Engineer: The target is a bacterial Swt1-like HEPN domain-containing protein, and the binder is a 66-residue minibinder.

Target: MPITQSLAGFQASLAQCDSLIANAHRTDAAGANIFPQRDREQITVAAFLNLFIAWEEFIEAAFGDFMMGEATVGGNQPVKFVSPPTRDHSTGMVIHTHRFFDFAHHDNVRKLASLYFQGGYPFEPTLSSITAELQDLKTIRNSCAHMSSSTRRALESLAGRIMAQPQPGIGVYQLLIAVDPRVPGNNTTVYAAYRDKLIAAATSIAQG

Starting design: NEIDEIFEIFSDAIAGGPPDGARRFISKLLDELEEEEDDADDDDDDDRSLFRQFRAFLRKALRALQ

Predicted structure:
């Protein structure tokens, strides 16, 4: 089933991101980091950007799978309003829909799904439940691409909310590797918390 | 000619689907275009021309299904 292949591809991409972060933080026999901190920062930030890209690629792949008539893993076929003759036509429609609308806003995937599928199914139930997390990811991504006074303020605000205390001057790397206090057990980084959220969301979209 | 290619892609997908689905898709897209046009009053003239052409195309397609 193409949707299970799309999900497996997403999971494999995230496993690669995990491997990059783990390898960047390897230590020698004396417990010293093998890579200098600058390398650890750059590799971790690159892994995060790849996570964000993999998520977007999964959404695009799933959209194409359902537009071609694939059912969810649960056996439900999304009711599509139009029937592009090929996957390339479906991809072209989505690209040109974005051209006519400013889809930079985080809820625009939900609008897109609702335009093409009845009730935005199967995207809408899952995406509506993680709007805040998707905005958090966009805030972090924007800080990777270009640090300005506005992106710095947004990152600091997000970090303060996650940590439940002010985080002045925090960078993307420091946030991503920090233990997420919202996750019980004190063993989950902020990066891993969002990664786990995206895996659960992708699984739920595929399942239907 | 680029605009014609865009409209052909949409026409093919609309023609391939059931008429009720196609009418709902076109109606929803027209509603979204009206919302975006209100927000985009300060947009550059080329973008506004493209919006108007696309809206006209969609209205024509909707009439053809009625």
């Amino acid at each position: 089933m193409p949707i299970t292949q799309s999900l497996a591809g997403f999971q494999a991409s995230l496993a690669q991101c995990d491997s990059l972060i783990a390898n960047a933080h390897r230590t020698d026999a004396a417990g010293a980091n093998i890579f200098p901190q600058r390398d650890r920062e750059q590799i971790t930030v690159a892994a995060f950007l790849n996570l964000f890209i993999a998520w977007e690629e999964f959404i695009e792949a799933a959209f194409g799978d359902f537009m071609m008539g694939e059912a969810t893993v649960g056996g439900n076929q999304p009711v599509k309003f139009v029937s592009p003759p090929t996957r390339d036509h479906s991809t072209g429609m989505v690209i040109h829909t974005h051209r006519f609308f400013d889809f930079a806003h985080h809820d625009n995937v939900r609008k897109l799904a609702s335009l093409y599928f009845q009730g935005g199914y199967p995207f809408e139930p899952t995406l509506s439940s993680i709007t805040a997390e998707l905005q958090d990811l966009k805030t972090i991504r924007n800080s990777c691409a270009h640090m300005s006074s506005s992106t710095r303020r947004a990152l600091e605000s997000l970090a303060g909310r996650i940590m439940a205390q002010p985080q002045p001057g925090i960078g993307v790397y420091q946030l991503l590797i920090a233990v997420d206090p919202r996750v019980p057990g004190n063993n989950t980084t902020v990066y891993a918390a969002y990664r786990d959220k995206l895996i659960a969301a992708a699984t739920s979209i595929a399942q239907g | 000619n680029e605009i014609d290619e865009i409209f052909e892609i949409f026409s093919d997908a609309i023609a391939g689907g059931p008429p009720d689905g196609a009418r709902r898709f076109i109606s929803k897209l027209l509603d979204e275009l009206e919302e975006e046009e209100d927000d985009a009053d300060d947009d550059d003239d080329d973008d506004r021309s493209l919006f108007r052409q696309f809206r006209a195309f969609l209205r024509k397609a909707l009439r053809a299904l009625q």

How does the design sit?

Analyst: The structures are computed rather than measured, so every binding effect is a prediction. The binder's first helix lies along the target's H89, M93 and H96, with its A13 against the target's V82–P85 loop. Its second helix spans target residues F81, L115 and F101, and its third leans on the target's F100.

Engineer: Start with I6K in the binder's first helix. Is that variant a stronger binder?

Analyst: No, it's predicted to be weaker. I6 rests against the target's H96 and F100, whereas lysine finds no lasting partner, and the binder's D12 loses its hydrogen bond to target H89. That aromatic patch probably prefers a nonpolar neighbour.

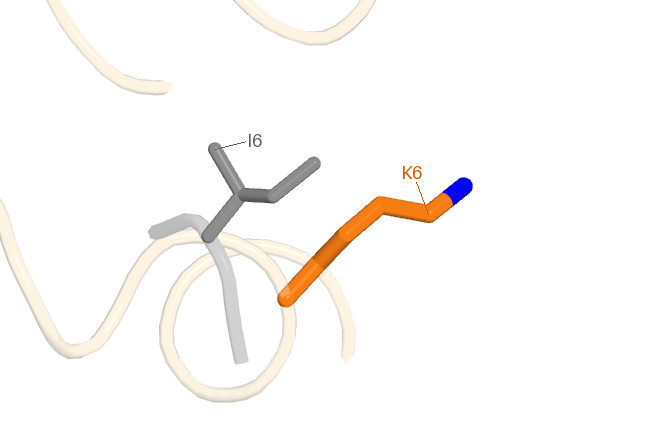
I6K, with the old binder overlaid on the new pose and no target residue near enough to draw; close-ups show old side chains gray, new ones orange and target residues blue. Each close-up shows one of several predicted models, with close polar atoms joined by dashes; some don't hold up in repeat predictions, and the text doesn't count them.

Engineer: Would ordering E2A with I14Q give me a better binder?

Analyst: No, a far worse one is predicted, with no reliable placement on the target. Alanine cannot keep E2's salt bridge to the target's R99, while I14 only grazes target V82. Either change could be responsible.

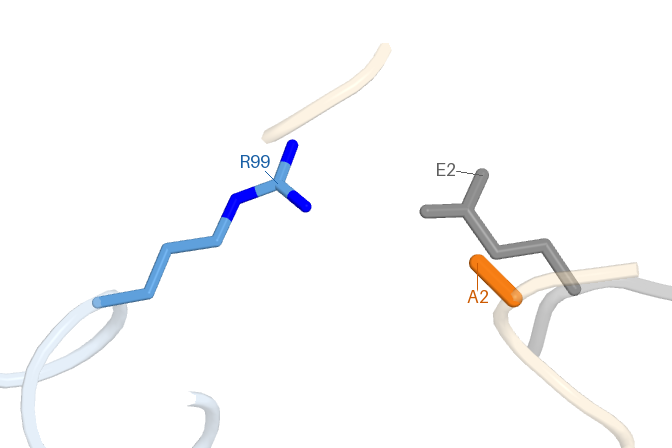
E2A beside the target's R99.

Engineer: If the running best acquires L29K, which way would binding move?

Analyst: Sharply downward, most likely; the model finds no convincing complex. L29, in the second helix, nestles against the target's F101 and L115. Burying a charge between those greasy side chains is probably too costly.

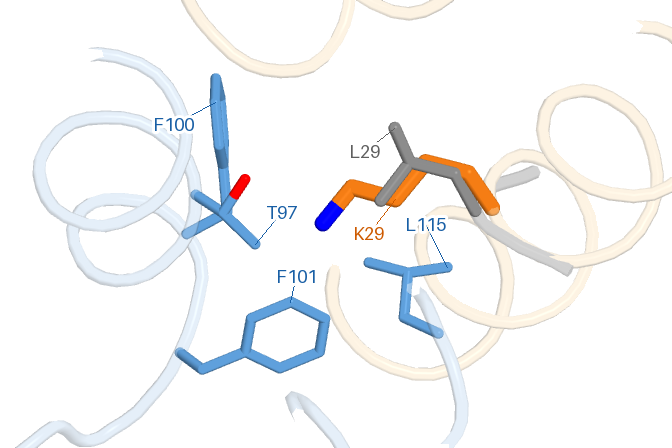
L29K among target residues T97, F100, F101 and L115.

Engineer: Is K28Q, next door, a stronger binder?

Analyst: Yes, it's predicted to be stronger and becomes the running best. K28 touches the target's F81 and L115, while glutamine keeps only L115. The contacts don't explain the gain, though a neutral side chain may suit this nonpolar edge better.

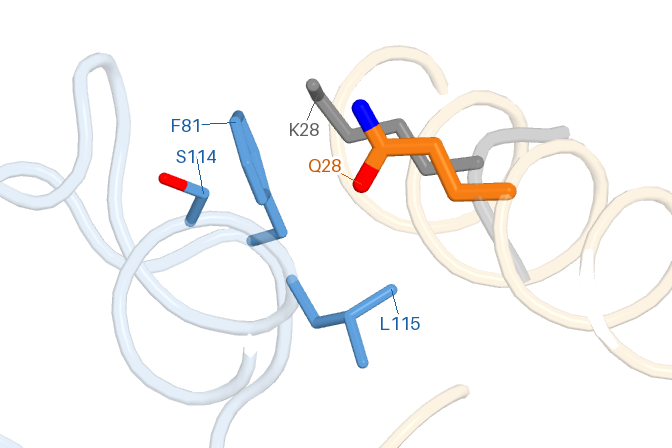
K28Q with the target's F81, S114 and L115.

Engineer: Would combining I9E, L29K and F54M give me a better binder?

Analyst: No, the prediction is far worse, without a dependable binding mode. I9 covers the target's H89 and M93, and F54, in the third helix, meets target F100. L29K is already damaging alone, so this round says little about the other changes.

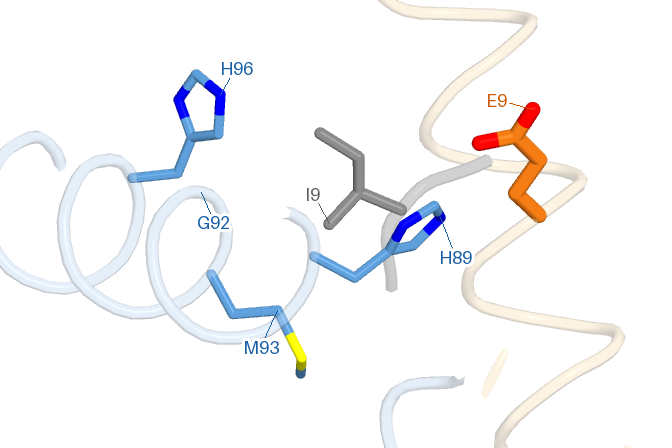
I9E overlaid on the earlier pose, near target residues H89, G92, M93 and H96.

Engineer: Suppose the running best takes on I6L and G16I. Where does binding go?

Analyst: Downward, the model suggests. In the running best I6 touches only target H96, and leucine adds F100. Isoleucine at 16 presses against the target's S83 and P85, where glycine just skims S83. However, the binder's D12 loses target P85 and its hydrogen bond to H89, and A13 loses target V82. The added bulk may displace the helix, but neither change is isolated.

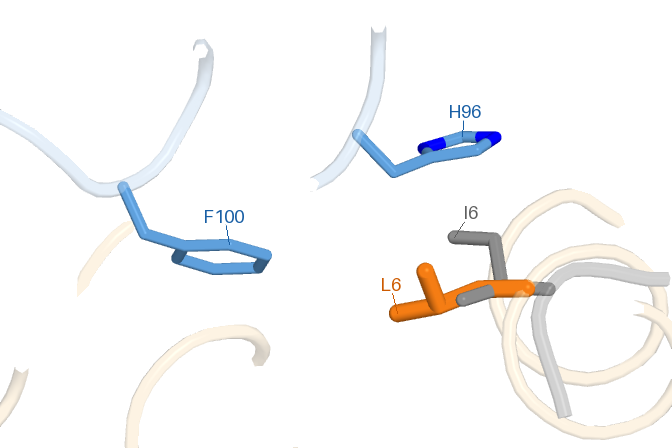
I6L next to the target's H96 and F100.

Engineer: Is a variant with A13K, A22G and L33V stronger?

Analyst: No, it's predicted to be far weaker, with no trustworthy pose. A13 tucks against the target's V82, P84 and M93 and makes a backbone hydrogen bond with S83. A22 bonds similarly to target F81, and L33 touches target F100 and F101. Lysine may crowd the loop, though all three changes are suspects.

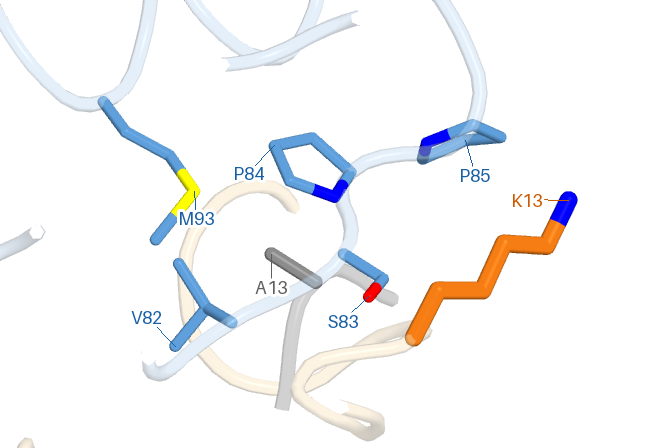
A13K amid the target's V82, S83, P84, P85 and M93.

Engineer: Would ordering A13W alone get me a better binder?

Analyst: No, a worse one, by prediction. Tryptophan keeps the target's V82 and M93 but gives up P84 and the S83 bond, and the binder's A22 loses its bond to target F81. New contacts with target F103 and H106 suggest that the binder shifts to accommodate the ring.

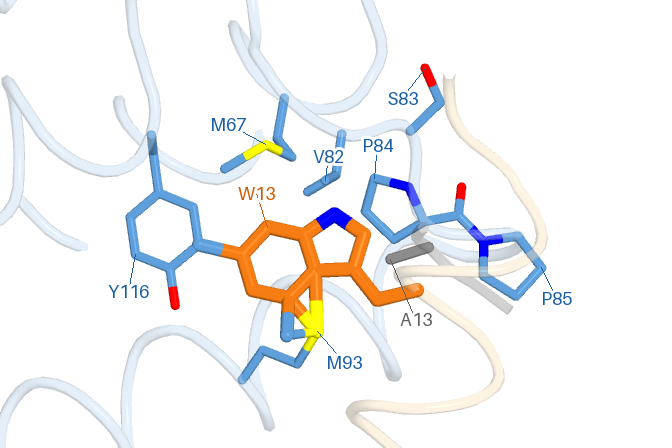
A13W with target residues including V82, S83, P84 and M93.

Engineer: With E2L and R24K added, which direction would binding move?

Analyst: Upward, most likely, so both carry forward. Leucine trades the salt bridge for packing against the target's R99, whose stem is nonpolar. Lysine retains arginine's contact with target F81, and the binder's Q28 gains a hydrogen bond to the backbone of target L115. The credit can't be divided, but the salt bridge appears dispensable.

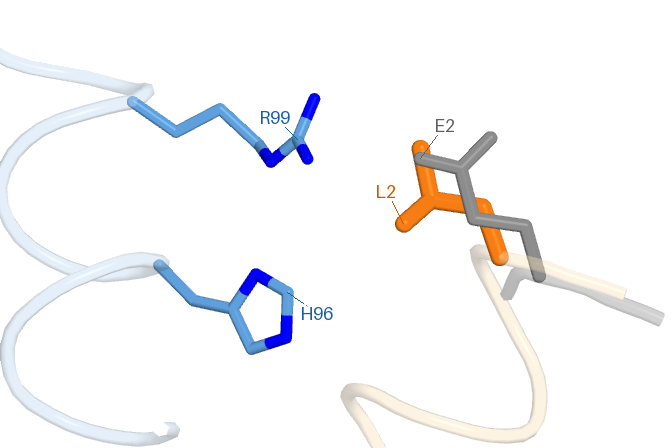
E2L alongside the target's H96 and R99.

Engineer: Do D12N, I14K and G17I make a stronger binder?

Analyst: No, a far weaker one is expected, with no settled position on the target. D12 touches the target's P85 and hydrogen-bonds to H89. I14 and G17 merely brush the target's F81–S83 stretch. Charge or bulk beside that loop may be unwelcome, but the cause is unresolved.

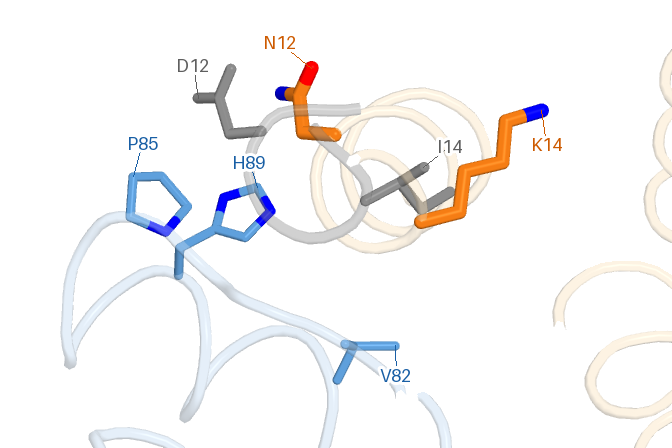
D12N and I14K near the target's V82, P85 and H89.

Engineer: Would A13R, P18A and E32N be a better order than what I have?

Analyst: No, the computed result is far worse, and the pose is unreliable. Arginine brings bulk into A13's snug site, and asparagine cannot keep the salt bridge E32 now makes with the target's K111. P18 has only slight contact with target F81. No single change can be blamed.

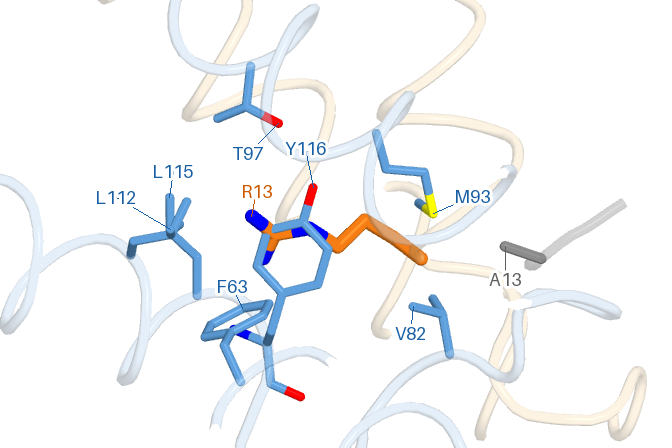
A13R overlaid on the earlier pose, with target residues including V82, M93, L115 and Y116.

Engineer: If the running best picks up D12A, D43M and F51W, how does binding move?

Analyst: Upward in the model, and all three are kept. Alanine holds on to the target's P85 but releases H89, which now hydrogen-bonds to the binder's E8. Tryptophan meets target F100 as phenylalanine does, and loop position 43 has no lasting target contact either way. Some contacts also disappear, including binder F25 with target L115, so the source of the gain is unclear.

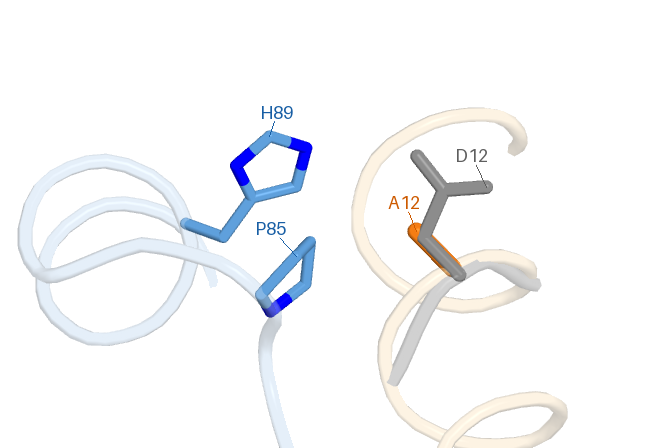
D12A by the target's P85 and H89.

Engineer: Is A13K with L33N a stronger binder?

Analyst: No, it's predicted to be far weaker, with no credible docking. Lysine again takes the tight spot by the target's loop, and polar asparagine replaces a leucine lying against target F101. Both could hurt.

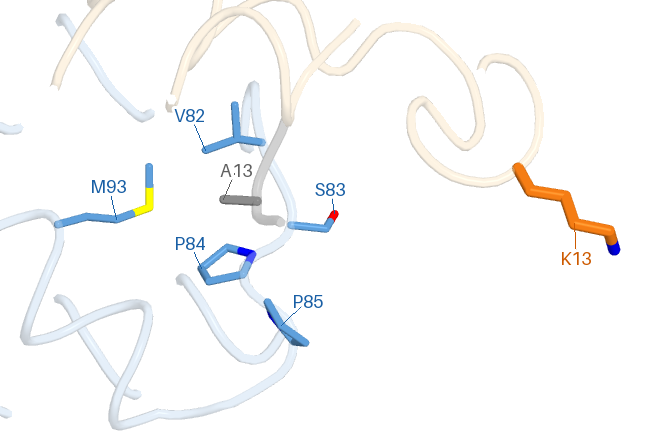
A13K overlaid on the earlier pose, against the target's V82–P85 loop and M93.

Engineer: Would ordering L2E with I6M improve on my binder?

Analyst: No, it's expected to be worse. Glutamate restores the salt bridge to the target's R99, and methionine keeps isoleucine's contacts with target H96 and F100, but the binder's E8 loses its bond to target H89. This fits a preference for leucine at 2, though methionine's flexibility could also cost something.

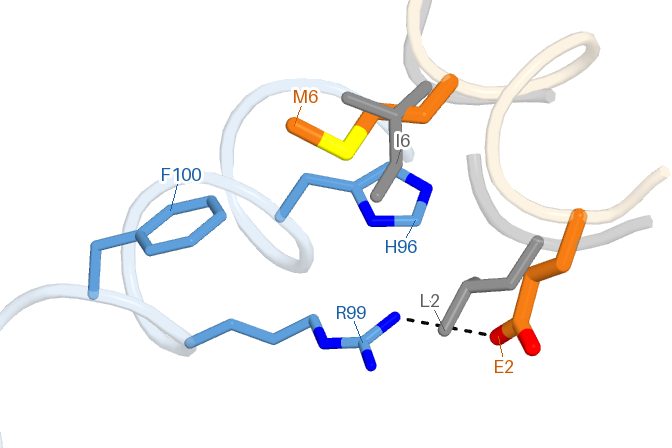
I6M and L2E with the target's H96, R99 and F100.

Engineer: And if the running best acquires D4E, P19R and D47E?

Analyst: Binding probably stays flat, so they aren't kept. None of these positions holds a stable target contact before or after. The binder's D39 no longer sits near the like-charged target D102, without a computed benefit.

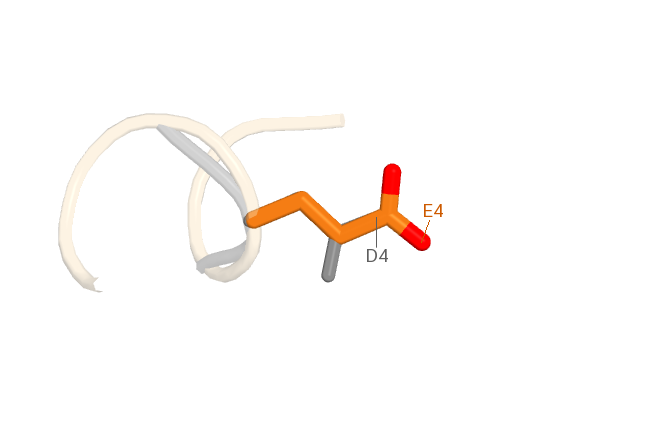
D4E, with no target residue near enough to draw.

Engineer: Which design is best overall?

Analyst: The one carrying E2L, D12A, R24K, K28Q, D43M and F51W. It is predicted to bind far better than the start, with a confidently modelled interface.

Final design: NLIDEIFEIFSAAIAGGPPDGARKFISQLLDELEEEEDDADDMDDDDRSLWRQFRAFLRKALRALQ

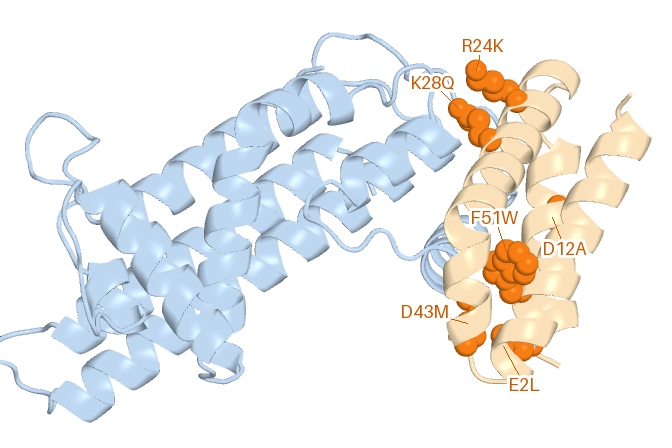
The final complex, with the target pale blue, the binder pale orange and changed side chains as orange spheres.

Engineer: So what does this target want from a binder?

Analyst: The predictions favor a largely nonpolar face. Binder residues I6, I9, F10 and F25 cover the target's M93 and H96 region, L29 and L33 meet target F101, and L50, W51 and F54 gather at target F100. Binder position 13 seems to need a small side chain, letting its backbone bond to the target's loop, as A22's also does.

At the binder's rim, the predictions favor glutamine at 28 and, less certainly, leucine at 2, while E8 and E32 pair with the target's H89 and K111. They argue against lysine at 6 or 29 and bulk at 13, and a variant with an added salt bridge or contact is not always predicted to bind more tightly.